Scientist: The target is an NYN domain-containing protein from Acetobacteraceae: MLASIFRPTDRTALFIDGASLHHGARNLDFEVDFHALHTVFKESTDFKRAYYYAALPETEDYSPLRPLTDWLAYNGYCLVTKPARAFSDGNGRRRVKGNVNVEMAVDLISQAGRLDHAVLISGESDLRRAVEEAQARGTRVTVISSLRTQPPMIGDDLRRQADTFVELADIACHFTRNPAGNR

The starting design is a 71-residue minibinder: NSSSSLSDLDLSEQIEFALQVLRNMADNGGPQEAMRVLYGIEDLFSEFDDDDDFEKIRDFKEYLESQAENR

A model of the two together, with the target as the first chain:
Amino acid sequence: MLASIFRPTDRTALFIDGASLHHGARNLDFEVDFHALHTVFKESTDFKRAYYYAALPETEDYSPLRPLTDWLAYNGYCLVTKPARAFSDGNGRRRVKGNVNVEMAVDLISQAGRLDHAVLISGESDLRRAVEEAQARGTRVTVISSLRTQPPMIGDDLRRQADTFVELADIACHFTRNPAGNR
Amino acid sequence: NSSSSLSDLDLSEQIEFALQVLRNMADNGGPQEAMRVLYGIEDLFSEFDDDDDFEKIRDFKEYLESQAENR
């Protein structure tokens, strides 16, 4: 349960790999209520900030997702974006290539020591060393990802490094959109 | 190197993400605002080549119309 990992007086920040959350929600067949997600953290801790990381197409003047990421910003998410290369794959589909691991790692380490608790929504093993550094600076780290997706979304190295691993499917009920109101 | 395939969104996934946020907008700010944003990003959908993606957009417009009638 989320309540079991939170201490109301912990200085807490949430770090969200946007693609990881999207893929997790899709594979676990739920829709994220971003307002509820922010509220759960804000009301349960001494909440400092929610960060949402996304790699966007290389066009700096326009991104198809910009109006939607602006909405997230107005609703309490600090957006951290980076340019990413768009390309067409072998089937003619447009894809965006790039990850946000460096950005997340830098922000996590930069804030370690000023946070009691950092909560990461990501499964990327490349974050393992940044988690180790944050812990060395006195920050407890919870990683939220899923072992119930096919394939699993979290690497063993990251899961073992975290102070706590939380299965996304077990907590989704706290920030799932009500499916009765949509198709 | 990380598994960049899990951190990437193809066009269909971008449409799904867009619709999720737009439903959030309609829930919190009302259907007219969500409709205005949807019209402003329709170019994202100009390259869709999948009938399922087109139906998702049409179904979402019908959803917004239903929400507008309840307000």

How does it sit?

Colleague: All structures and outcomes here are computed, and none of these binders has been made or tested. The binder's opening loop lies along the target's His22 and His23. Its first helix meets the target's Arg26, Phe34, Leu68 and Trp71, and its second rests against the target's Pro64 and Pro67. Mutated residues always belong to the binder, and the partners they touch belong to the target.

Scientist: The first trial changes aspartate 8 to phenylalanine and asparagine 24 to valine. What happens?

Colleague: Asp8 hydrogen-bonds through its backbone to His23, while Asn24 bonds to the backbone of Val32 and Phe34 and touches Trp71. The pair is predicted to be harmful, so the start remains the working design. The variant cannot be placed reliably, leaving the cause uncertain, though valine's side chain cannot form hydrogen bonds.

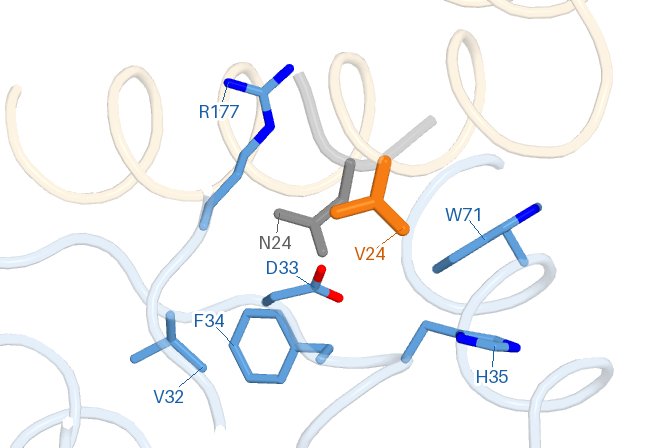
Asparagine 24 to valine near the target's Val32, Phe34 and Trp71, with the old side chain gray, the new one orange and target residues blue. Each close-up shows one of several predicted models, with close polar atoms joined by dashes; the description keeps to bonds found in a majority of the models.

Scientist: What about asparagine 28 to arginine?

Colleague: Asn28 only grazes His35 and Trp71. The mutation ranks higher and joins the working design. Arg28 lies against both rings and hydrogen-bonds to His35. Its longer reach probably explains the gain, which comes despite lost salt bridges to the target's Arg93 and Arg94.

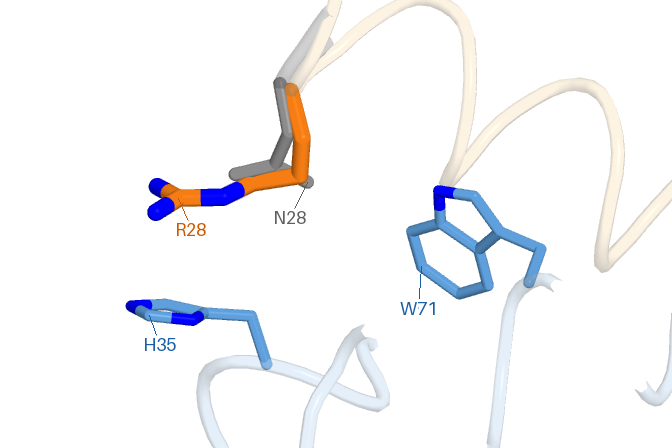
Asparagine 28 to arginine beside the target's His35 and Trp71.

Scientist: And leucine 9 to methionine with glutamine 20 to leucine?

Colleague: Leu9 touches His23, and Gln20 touches Glu31. This variant is predicted to bind far better, and both mutations are kept. Met9 adds Ala19 and His22 to its partners, and Leu20 adds Phe34. Burying more nonpolar surface is a plausible reason, though the trial cannot divide the credit.

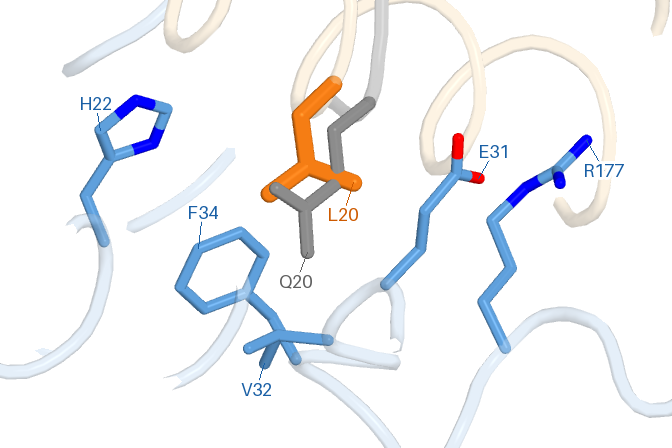
Glutamine 20 to leucine near the target's Glu31 and Phe34.

Scientist: How does arginine 28 to glutamine fare?

Colleague: Arg28 holds His35 and Trp71. The swap is predicted to be harmless, but without a gain, arginine stays. Gln28 still rests on Trp71 and hydrogen-bonds to it and Asn75, suggesting that the position needs polar reach more than positive charge.

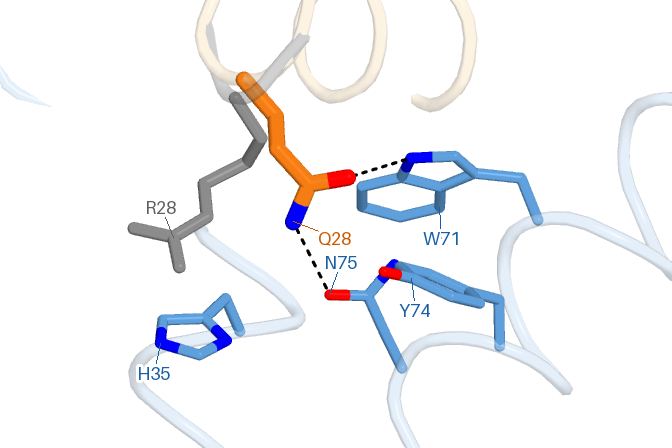
Arginine 28 to glutamine among the target's His35, Trp71 and Asn75.

Scientist: Methionine 9 to isoleucine, with aspartate 50 to asparagine?

Colleague: Met9 covers Ala19, His22 and His23, while Asp50, in a loop, has no lasting partner. The variant ranks about the same and is not adopted. Ile9 merely brushes Val96, and the binder's Val21 regains contact with Trp71. Methionine's contacts seem dispensable, hinting that Leu20 matters more in the earlier gain.

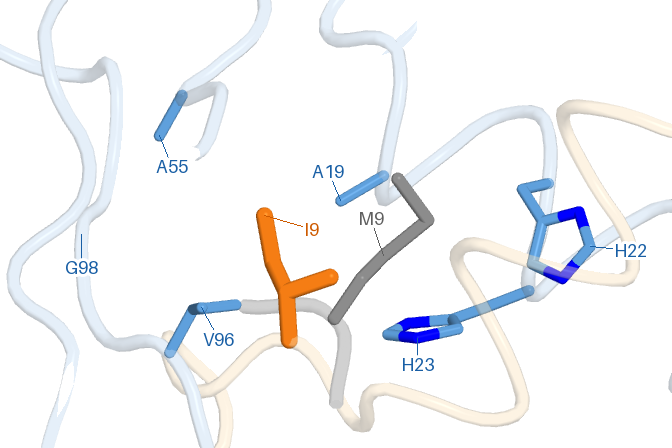
Methionine 9 to isoleucine near the target's Ala19, His22, His23 and Val96.

Scientist: What comes of phenylalanine 17 to alanine and isoleucine 41 to methionine?

Colleague: Phe17 meets Tyr52, and Ile41, on the second helix, skims Pro64 and Leu68. The pair ranks lower and is dropped. Met41 settles against Pro64, Pro67 and Leu68, but Ala17 hardly reaches the target. Losing the aromatic ring may leave a gap, although other contacts shift too.

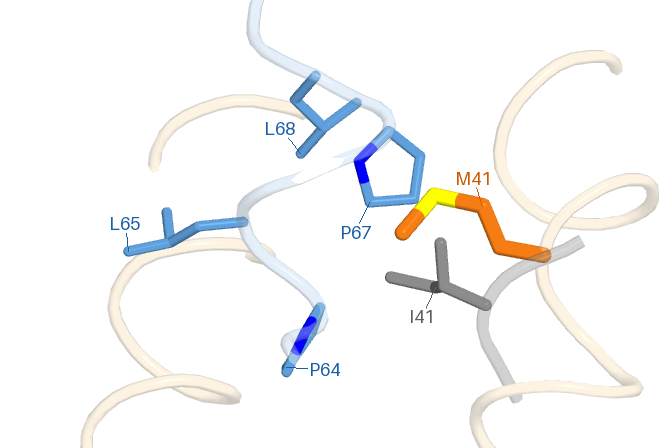
Isoleucine 41 to methionine beside the target's Pro64, Pro67 and Leu68.

Scientist: And leucine 22 to tryptophan with asparagine 24 to leucine?

Colleague: Leu22 sits against Leu68, and Asn24 bonds to the target's backbone. Predicted binding is far worse, so neither is kept. No dependable binding arrangement emerges. Tryptophan may crowd its site, and leucine cannot replace asparagine's side-chain hydrogen bonds, so either could be responsible.

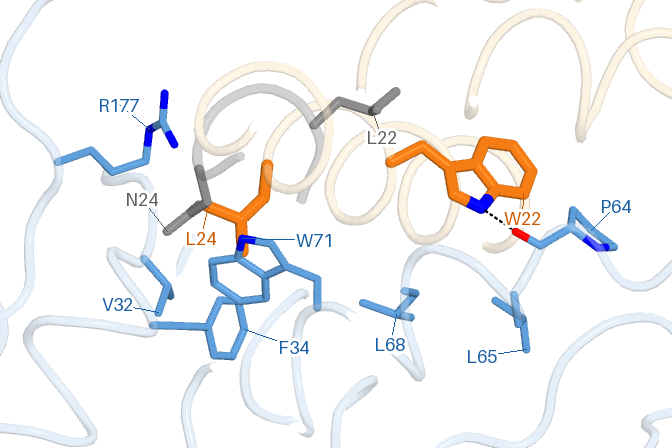
Asparagine 24 to leucine and leucine 22 to tryptophan near the target's Val32, Phe34 and Leu68.

Scientist: What does leucine 44 to isoleucine do?

Colleague: Leu44, on the second helix, touches Pro64 and Leu65. The ranking is essentially unchanged, and leucine stays. Ile44 has the same partners, so this nonpolar patch seems indifferent to where the side chain branches.

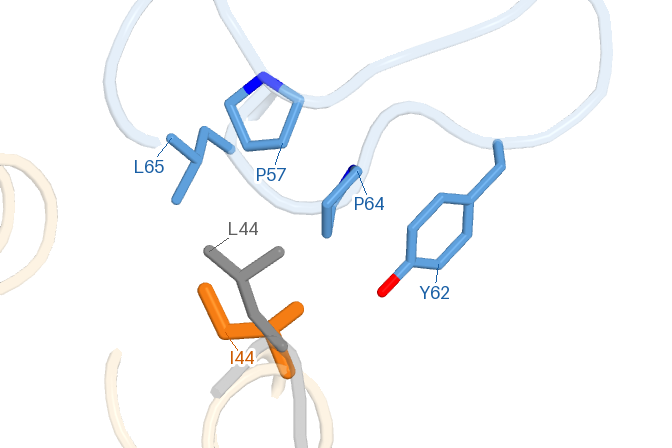
Leucine 44 to isoleucine beside the target's Pro64 and Leu65.

Scientist: How about methionine 25 to leucine with leucine 44 to valine?

Colleague: Met25 lies on Trp71, and Leu44 on Pro64 and Leu65. The pair is predicted to be harmless but is not carried forward. Leu25 retains Trp71, while the shorter Val44 retains only Pro64. The binder's Arg28 loses its His35 bond and Trp71 contact, perhaps offset by gains such as a bond from its Ser7 to Glu124.

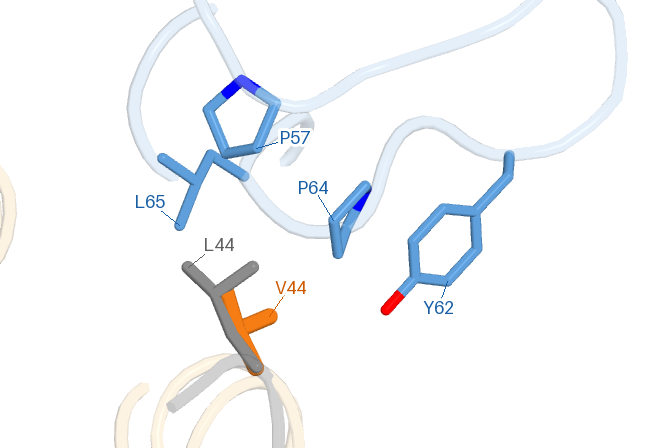
Leucine 44 to valine beside the target's Pro64 and Leu65.

Scientist: Asparagine 1 to aspartate?

Colleague: Asn1, at the chain's tip, has no stable partner. The mutation ranks level with the working design, which stands. Asp1 is equally unattached, which probably explains the result, although the binder's Met9 gains a backbone bond to Val96.

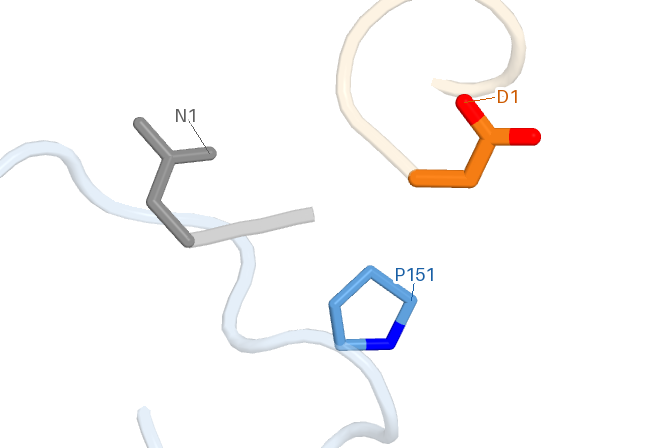
Asparagine 1 to aspartate near the target's Pro151, with the old binder laid onto the new pose.

Scientist: What of arginine 23 to tyrosine and leucine 44 to methionine?

Colleague: Arg23 forms a salt bridge with Glu31 but also lies against the positively charged Arg177. Leu44 covers Pro64 and Leu65. Predicted binding is about the same, and neither is adopted. Tyr23 rests on Arg177, and Met44 keeps leucine's partners. Removing an attraction and a repulsion together may leave little net change.

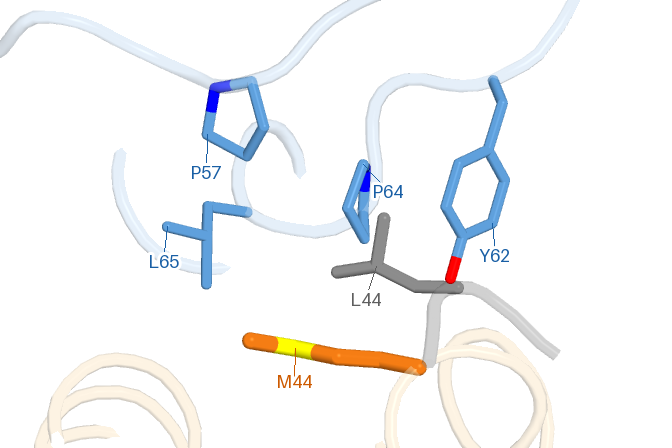
Leucine 44 to methionine beside the target's Pro64 and Leu65.

Scientist: And leucine 6 to valine with leucine 20 to histidine?

Colleague: Leu6 touches Met153 and bonds through its backbone to His23 and Glu124, while Leu20 meets Glu31 and Phe34. This pair is predicted to be harmful and is discarded. Val6 still touches Glu124 but loses that bond and Met153, and His20 loses Phe34. Both give up nonpolar contact, a likely cost at either site.

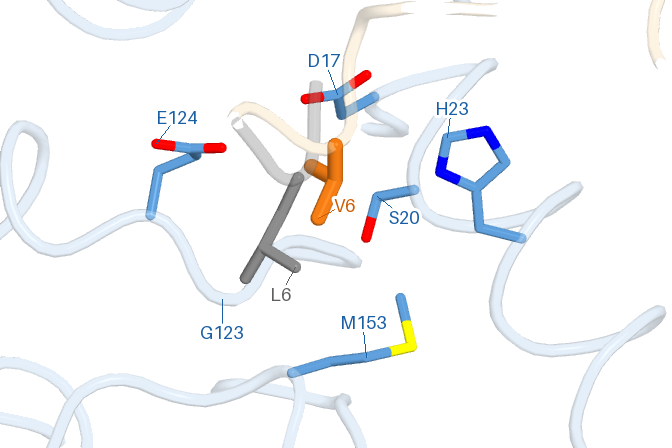
Leucine 6 to valine near the target's His23, Glu124 and Met153.

Scientist: What follows from asparagine 24 to proline and tyrosine 63 to asparagine?

Colleague: Asn24 bonds to Val32 and Phe34, and Tyr63, on the third helix, touches Arg183. The variant ranks far lower and is set aside. Its placement is too uncertain to show contacts, but proline lacks asparagine's side-chain amide and tends to break helices. Each replacement of Asn24 points the same way, though always alongside another mutation.

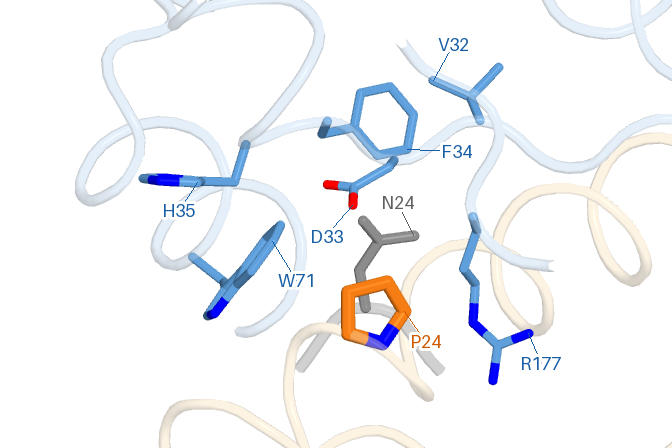
Asparagine 24 to proline near the target's Val32 and Phe34, with the variant laid onto the earlier pose.

Scientist: Aspartate 10 to leucine, with glutamate 13 to lysine?

Colleague: Asp10 has only slight contact with Arg95, whereas Glu13 hydrogen-bonds to His23 and forms a salt bridge with Arg26. The variant is predicted to bind worse, so both acids stay. Leu10 finds Val96 and Lys97, but Lys13 only grazes His22. Reversing the charge beside Arg26 is a likely cause, though the opening loop also loses contacts.

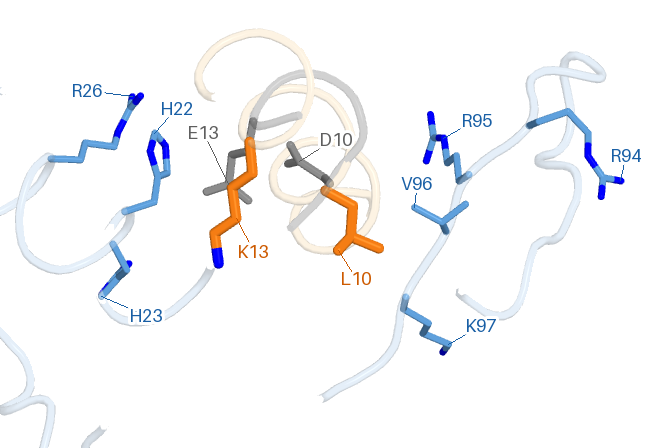
Glutamate 13 to lysine and aspartate 10 to leucine near the target's His23, Arg26, Val96 and Lys97.

Scientist: How do serine 2 to isoleucine and methionine 25 to leucine fare?

Colleague: Ser2 has no regular partner, and Met25 lies on Trp71. The pair ranks lower and is left behind. Ile2 brushes Pro151, Pro152 and Met153. Leu25 keeps Trp71, while the binder's Arg28 again loses it. Since Leu25 is tolerated alongside Val44, Ile2 or the combination may be at fault, but the contacts don't settle it.

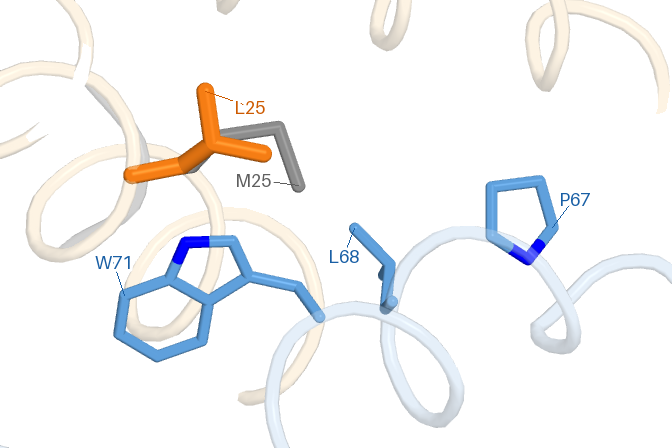
Methionine 25 to leucine near the target's Pro67, Leu68 and Trp71.

Scientist: What about aspartate 8 to glutamate with leucine 44 to phenylalanine?

Colleague: Asp8 offers its backbone bond to His23, and Leu44 touches Pro64 and Leu65. The pair is predicted to be helpful, and both enter the working design. Glu8 keeps that bond, lies along Lys97, Gly98 and Asn99, and bonds to Gly98's backbone. Phe44 adds Pro57. Both larger side chains seem to reach more surface, but neither can be credited alone.

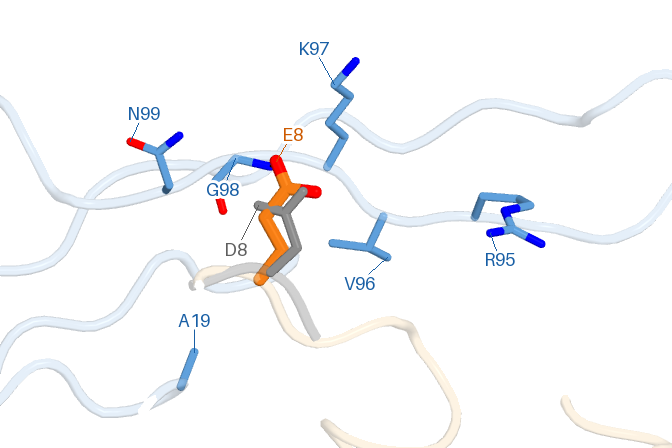
Aspartate 8 to glutamate beside the target's Lys97, Gly98 and Asn99.

Scientist: Serine 7 to glycine, with aspartate 59 to glutamate?

Colleague: Ser7 touches and hydrogen-bonds to Glu124, while Asp59, on the third helix, has no consistent contact. The predicted effect is neutral, and neither is kept. Gly7 bonds to Glu124 through its backbone, so serine's hydroxyl appears unnecessary. Glu59 remains unengaged.

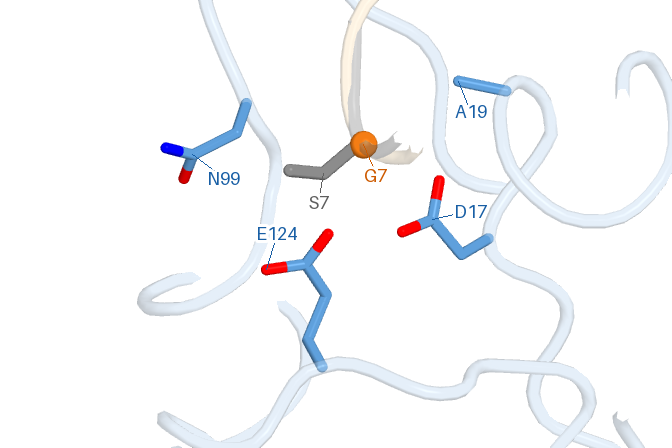
Serine 7 to glycine near the target's Asn99 and Glu124.

Scientist: And serine 4 to lysine with phenylalanine 17 to tryptophan?

Colleague: Ser4 has no settled partner, and Phe17 now meets Tyr52 and Leu72. The variant ranks about the same, leaving the working design in place. Lys4 stays free, while Trp17 adds Leu65, Leu68 and a hydrogen bond to Tyr52. The binder's Glu13 and Glu16 lose contacts with His22, which may cancel those gains.

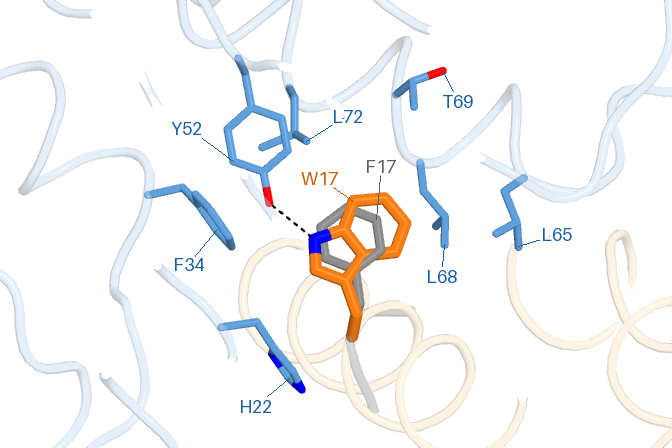
Phenylalanine 17 to tryptophan among the target's Tyr52, Leu65, Leu68 and Leu72.

Scientist: Which design ranks highest overall?

Colleague: The one carrying Glu8, Met9, Leu20, Arg28 and Phe44. It is predicted to bind far better than the start, with a confidently modelled interface: NSSSSLSEMDLSEQIEFALLVLRNMADRGGPQEAMRVLYGIEDFFSEFDDDDDFEKIRDFKEYLESQAENR

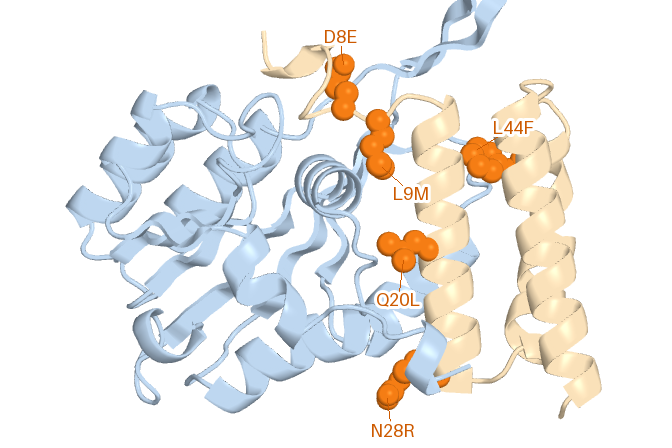
The whole final complex, with the target pale blue, the binder pale orange and side chains that differ from the start as orange spheres.

Scientist: So what does this target want from a binder?

Colleague: The predictions favor a first helix that combines nonpolar packing with well-placed polar groups. That means an aromatic ring at binder position 17 for the target's Tyr52, leucine at 20 for Phe34, asparagine at 24 for the backbone of Val32 and Phe34, and arginine or glutamine at 28 to reach Trp71. Acids at 13 and 16 complement the target's Arg26. Position 44 accepts several nonpolar side chains, with phenylalanine favored when paired with glutamate at 8.

The changes to avoid, each inferred from paired mutations, are replacing the binder's Asn24, shrinking position 17 to alanine, putting a positive charge at 13, and giving up nonpolar contact at 6 and 20.